Tuning a minibinder against a bacterial nucleotidyltransferase

The starting design is a 79-residue minibinder, and its target is a bacterial protein of the nucleotidyltransferase family. Every structure and outcome here comes from computation, and none has been confirmed by experiment.

Target sequence: MNSISLSQEAINELINGLLLIMKNNLAAIVLYGSVARGTDSAESDVDVAVLLKQSLSSEQEDGLSELMVNLNLKYGRVFSIVDIEEKMYEQWKEVVPFYKNLSKEGNKLWTAA

Starting binder: MSAEERIRRIAFQIFRAFHRQLGRKGPPSRLARIALRLLEAVAEALGDEDELDVSARLEFENLFGEEVEGDLSFRIVLQ

Structure prediction before any mutation:
């Protein structure tokens, strides 16, 4: 019997929050790090990359900060969210170690059509 | 203002400062943990006051996996 975990509720809140904040600016939401590699520890960090079509507006930046507060204070886990311009990611994913690892190990939670 | 709302307002200002001043320098998992530890320290140092200047030099991992230093400076304002 599979139980519904707190991480599933948190992941849903993350996705829905980012969709509301970023709207048409959102290209993808990608999990990376130990969670994406398949760690089963309940205390592992939740590492998230948000791929964007353009730089954050001031309103989007504030919204992201508020979402970080909500997730980090509510779920008893460390959520880290990095925003990356999609064009920079595509340009440098074969060179920059962080982007290269994201490309190889990232698990897309959501992608724009 | 409740103690919970006070903590949330402090946390918002810390996360915003991290994003604005440090967020493009490296992957954020270490930065998120530092921010949460800073929240504890700032809440303690602020006590019942409504303003606090925060300055720190932080060590974190950059996009190339190297330990680097970054400066953080901002002001907490609750009223």
């Amino acid at each position: 019997m599979n139980s519904i975990s707190l991480s599933q509720e948190a992941i849903n809140e993350l996705i829905n929050g980012l969709l509301l904040i970023m709207k048409n600016n959102l290209a993808a939401i990608v999990l990376y790090g130990s969670v994406a590699r398949g760690t089963d520890s309940a205390e592992s960090d939740v590492d998230v990359a948000v791929l964007l079509k353009q730089s954050l507006s001031s309103e989007q930046e504030d919204g992201l900060s508020e979402l970080m507060v909500n997730l980090n204070l509510k779920y008893g886990r460390v959520f880290s969210i990095v925003d990356i311009e999609e064009k920079m990611y595509e340009q440098w994913k074969e060179v920059v170690p962080f982007y290269k690892n994201l490309s190889k190990e990232g698990n897309k939670l959501w992608t724009a059509a | 203002m409740s103690a919970e709302e006070r903590i949330r307002r402090i946390a918002f200002q810390i996360f915003r400062a991290f994003h604005r001043q440090l967020g493009r320098k490296g992957p954020p998992s270490r930065l998120a943990r530092i921010a949460l530890r800073l929240l504890e320290a700032v809440a303690e140092a602020l006590g019942d006051e409504d303003e606090l200047d925060v300055s720190a030099r932080l060590e974190f991992e950059n996009l190339f996996g190297e330990e680097v230093e970054g400066d953080l400076s901002f002001r907490i304002v609750l009223q």

The binder lays its first helix along a target helix, with A11, F12 and F15 against the stretch from target D62 to N72. Its second helix and the preceding loop reach target D45 and V78 to V82, while binder L63 and F64 meet target V96 to F98. Each mutant is made from the best design so far, called the parent.

The first mutant combines A11R and G23R. Binder A11 rests on target V69, and G23 has no steady partner. This form is predicted to grip the target far less tightly, and it finds no reliable pose. A long, charged side chain may be unwelcome beside that valine.

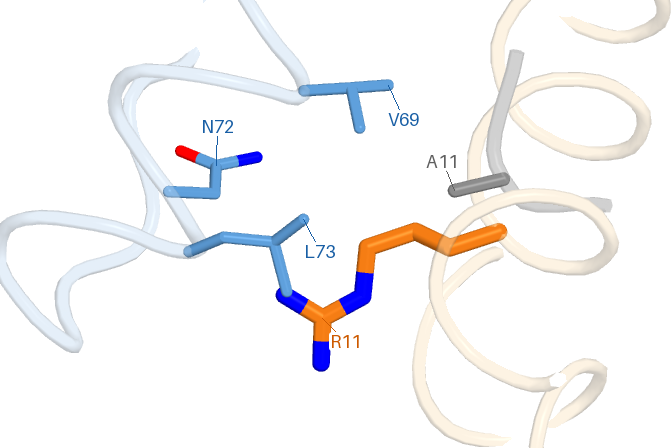
A11R near target V69, N72 and L73, with the old side chain gray, the new one orange and target residues blue. The close-ups each come from a single predicted structure, whose polar contacts are dashed; the text goes by what most predictions agree on, which may be fewer bonds.

Next come A11L and F64Y, where the alanine touches target V69 and the phenylalanine target V96 and P97. The pair likely makes a far tighter binder, and this becomes the parent. L11 spans target V69 and L73, while Y64 meets target V96, F98 and Y99, hydrogen-bonding to the last. Fuller hydrophobic cover and the added hydroxyl could both contribute.

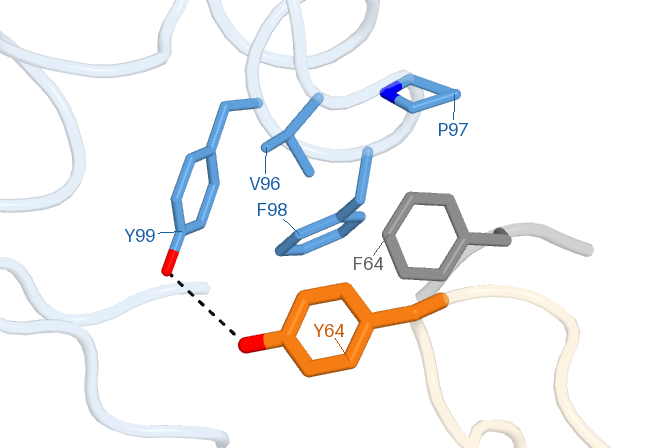
F64Y beside target V96, P97, F98 and Y99.

R8W and R16Y replace two arginines. Binder R8 lies on target V69 and L73 and hydrogen-bonds to N70, while R16 has a backbone hydrogen bond with target S65. If both are made, binding is likely to be far poorer. No dependable pose emerges. Rigid rings may be poor substitutes for flexible, polar arginine.

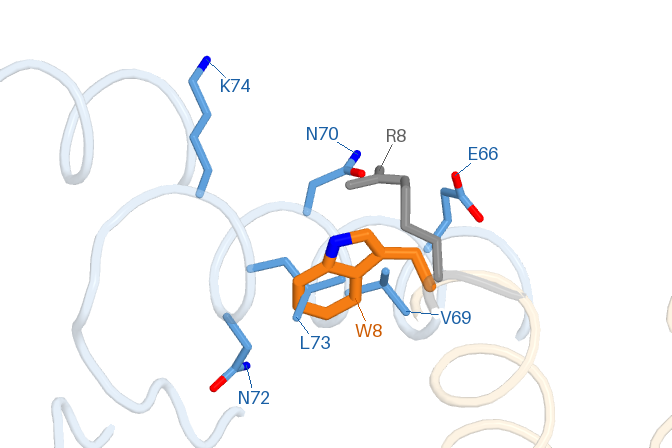
R8W, laid onto the earlier pose, near target V69, N70 and L73.

F12W and R33Y alter both helices. Binder F12 sits against target D62, S65 and E66, and R33 contacts target E43 and V78 and forms a salt bridge with D45. The predicted result is a large loss relative to the parent, with the binder's placement uncertain. Tyrosine cannot keep the salt bridge, and tryptophan may fit awkwardly.

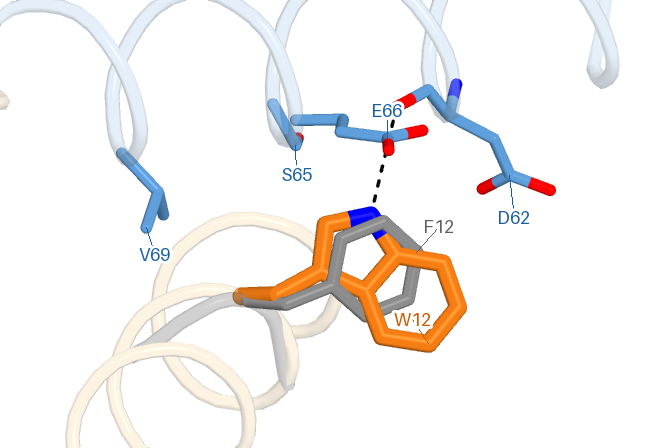
F12W beside target D62, S65, E66 and V69.

R8E, F12Q and F15A all fall on the first helix. Together the old residues cover target D62 to L73, with binder F15 on S65, M68 and V69. The change is modelled as strongly affinity-reducing, and no convincing complex forms. Removing both rings and adding negative charge near an acidic helix are plausible causes.

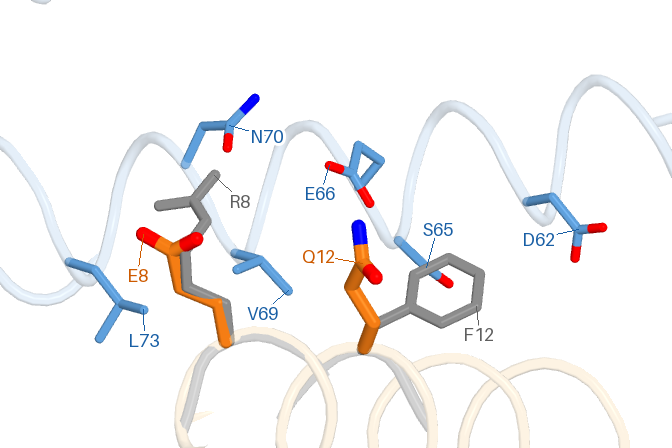
R8E and F12Q, laid onto the earlier pose, near target D62, E66 and N70.

F15I and L31H change two binder residues that share target M68. This form is predicted to hold on far less tightly. I15 keeps only target S65, and H31 just grazes target M68, S80 and I81. Both substitutions seem to thin the hydrophobic cover over the methionine.

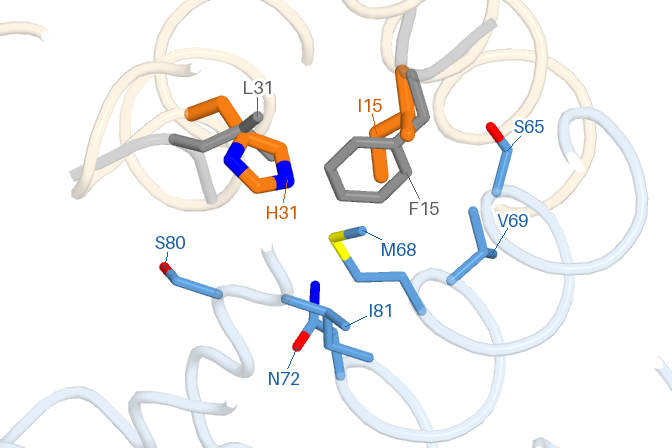
F15I and L31H near target S65, M68, S80 and I81.

F15I returns with Y64H, changing the rings on target M68 and V69 and on target V96, F98 and Y99. The pair likely makes a much looser binder, and its pose is unresolved. Each replacement offers less nonpolar surface, which may matter at either patch.

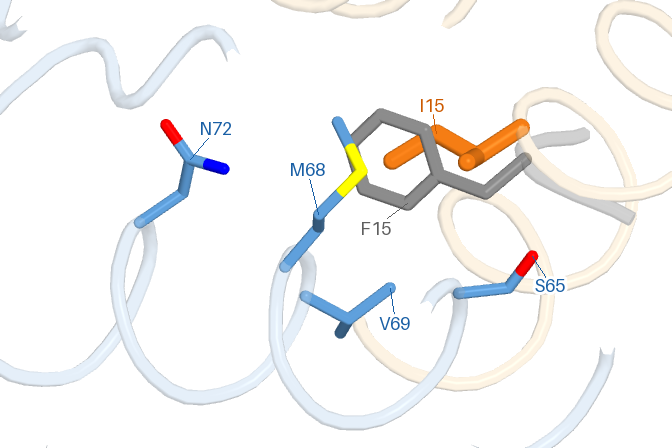
F15I beside target S65, M68, V69 and N72.

Another mutant carries L11I, R20A and Y64F. Binder L11 covers target V69 and L73, R20 pairs with target D62, and Y64 hydrogen-bonds to target Y99. With these made, binding is likely to be much poorer. There is no trustworthy pose to inspect, but a salt bridge and a hydroxyl are gone, and isoleucine branches differently from leucine.

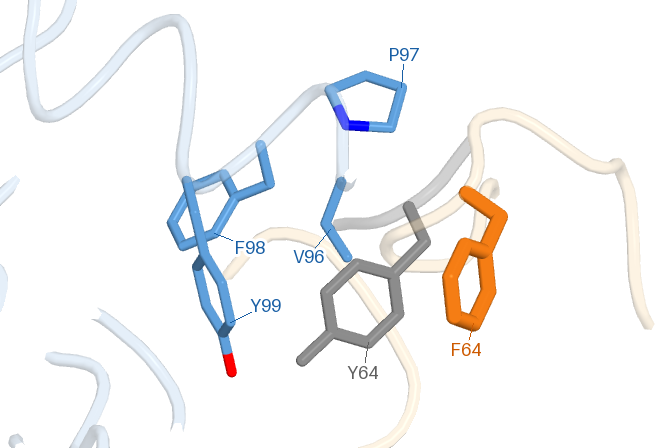
Y64F beside target V96, F98 and Y99.

L11A, A32R and L36M act where the binder meets target V69 and L73, S80, and V78, respectively. Computed binding falls far below the parent's, with no settled pose. Alanine probably uncovers L73, while arginine may be too long for the space beside S80.

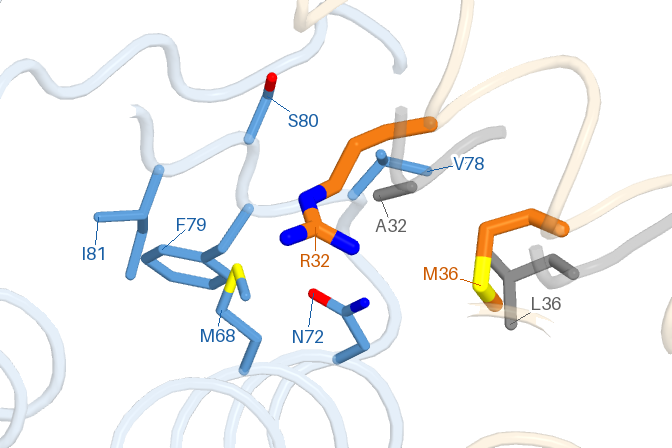
A32R and L36M near target M68, V78 and S80.

F15M and R33A replace the ring on target M68 and V69 and the arginine paired with target D45. The predicted effect is a steep drop in affinity, and the docking is doubtful. Methionine lacks the ring's flat face and alanine lacks the charge, so either could be responsible.

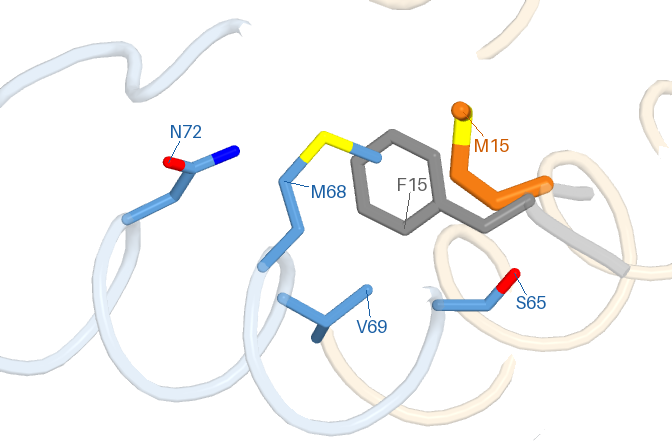
F15M beside target S65, M68 and V69.

A32R now accompanies Y64W. Binder A32 touches target S80 and makes a backbone hydrogen bond there, while Y64 meets target V96, F98 and Y99. The modelled grip is far weaker, and the pose shifts. R32 lies by target E43, D45 and V78, and W64 touches only target V96 and P97. The extra bulk may push the binder out of place.

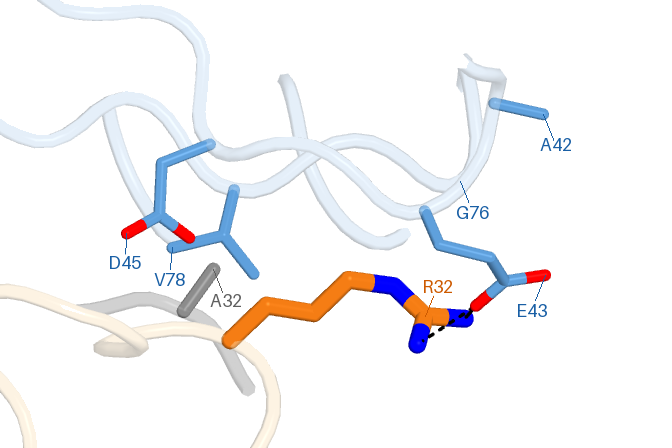
A32R near target E43, D45 and V78, with the old binder laid onto the new pose.

L11A and R16E alter the leucine on target V69 and L73 and the arginine by target S65. They likely make a far looser binder, which cannot be placed with confidence. Reduced hydrophobic cover and repulsion from the acidic target helix are both reasonable suspects.

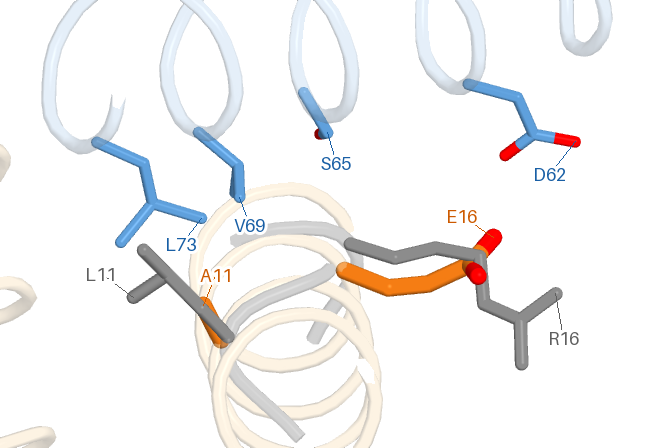
L11A and R16E near target D62, S65, V69 and L73.

F12G, H19Q and R33H come together. Binder F12 covers target D62, S65 and E66, H19 touches target L64 and hydrogen-bonds to S65, and R33 pairs with target D45. Binding is expected to be much poorer, and no clear pose appears. Glycine removes a ring and tends to destabilize helices, while histidine is a poor salt-bridge partner.

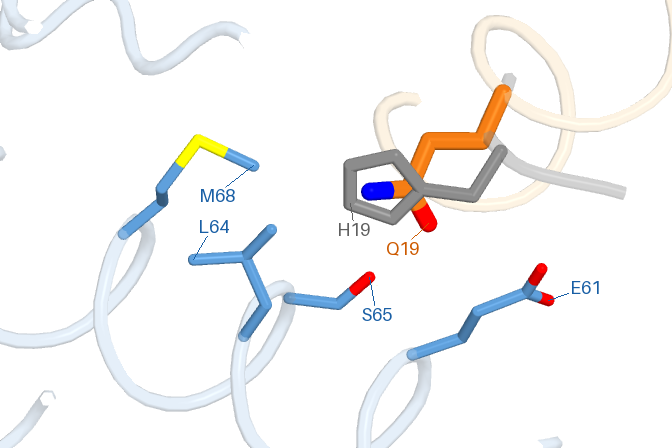
H19Q beside target E61, L64 and S65.

H19R and K25Y change that same histidine, by target L64 and S65, and a loop lysine with no steady contact. The prediction is a gain, making this the new parent. R19 lies against target E61 and forms a salt bridge with D83, although binder R20 loses its bridge to target D62. Y25 finds no lasting partner, so arginine is the likelier contributor, but it is not tested alone.

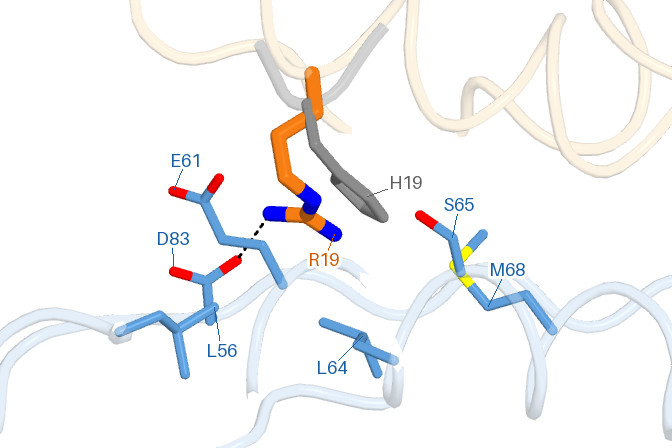
H19R near target E61, L64, S65 and D83.

R30S, A32V and R37E all sit in the second helix. Binder R30 pairs with target D47, A32 touches target S80, and R37 has no regular partner. The change is modelled as affinity-enhancing, and all three carry forward. S30 and E37 make no steady contacts, but V32 nestles against target M68, V78 and S80. Binder G26 and P27 gain backbone hydrogen bonds to target D83 and S80. A snugger fit may outweigh the lost salt bridge.

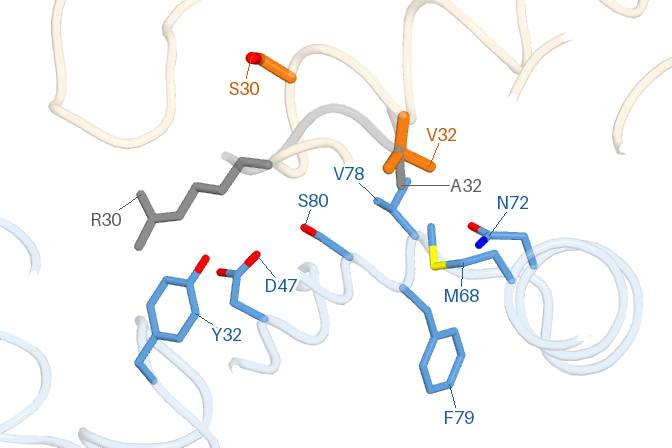
A32V and R30S near target D47, M68, V78 and S80.

F12N, P28W and L39R replace the ring on target D62, S65 and E66, a proline grazing target S80 and V82, and a leucine grazing target L73. This form is predicted to grip far less tightly. N12 and W28 only brush the target, R39 has no steady contact, and the new loop hydrogen bonds vanish. Losing the ring and disturbing the loop could both hurt.

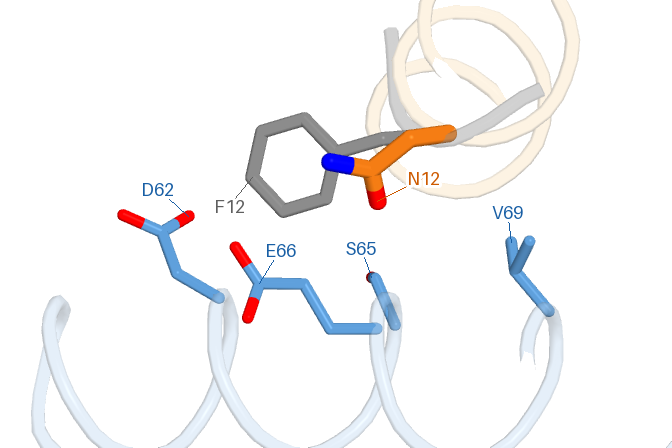
F12N beside target D62, S65, E66 and V69.

F12W and F15W enlarge the rings on target D62, S65 and E66 and on target M68 and V69. They likely make a much looser binder. W12 adds target V69, while W15 keeps only M68. The contacts do not explain so large a loss, though phenylalanine's shape may simply fit better.

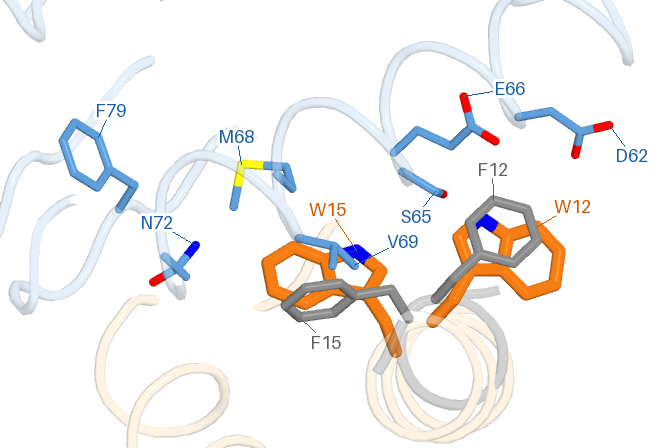
F12W and F15W along target D62, S65, E66, M68 and V69.

G26W and Y64S replace the glycine whose backbone bonds to target D83 and the tyrosine that now touches only target V96. If they are made, binding is likely to be poorer. W26 gains target L64, M68 and I81 but loses the hydrogen bond, and S64 has no steady contact. The new packing apparently does not repay those losses.

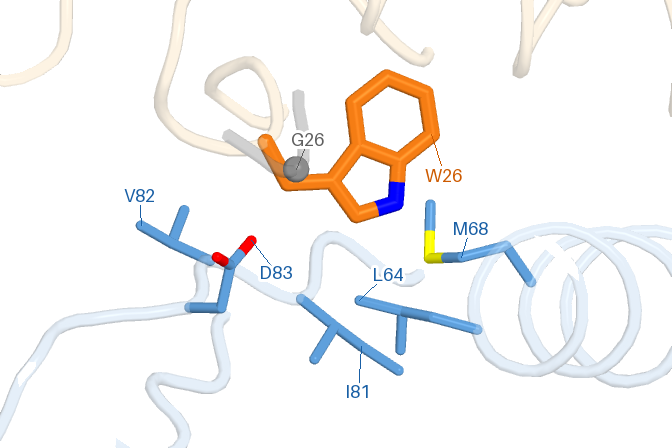
G26W near target L64, M68, I81 and D83.

The best design overall carries A11L, H19R, K25Y, R30S, A32V, R37E and F64Y. It is predicted to bind far better than the start, with a confidently modelled interface.

Final binder: MSAEERIRRILFQIFRAFRRQLGRYGPPSSLVRIALELLEAVAEALGDEDELDVSARLEFENLYGEEVEGDLSFRIVLQ

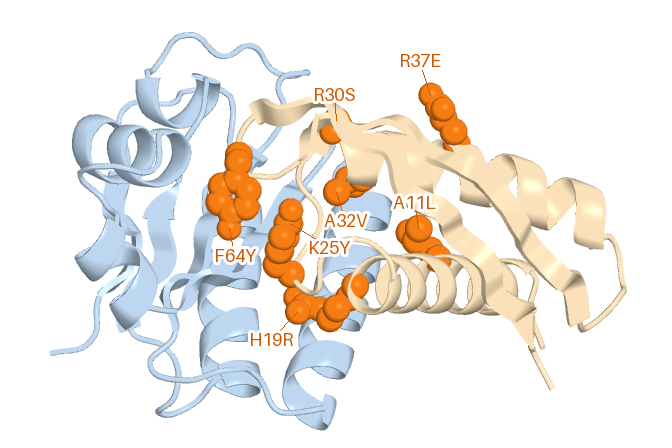
The final complex, with the target pale blue, the binder pale orange and side chains that differ from the start as orange spheres.

The predictions favor a hydrophobic center on target M68, V69, L73 and V78, covered by leucine at binder position 11, phenylalanine at 15 and a compact valine at 32. They also favor phenylalanine at 12 along the target helix and tyrosine at 64 by target V96. Around the edge, arginines suit the target's polar and acidic groups: binder R8 at N70, R19 at D83, R24 at E61 and R33 at D45. Binder G26 and P27 add backbone hydrogen bonds to target D83 and S80.

Since substitutions always come in groups, these individual preferences remain inferences. The predictions argue against replacing either phenylalanine, even with a larger ring, putting arginine at 11 or 32, swapping out Y64, giving up R8 or R33, and adding negative charge to the face of the first helix that meets the target.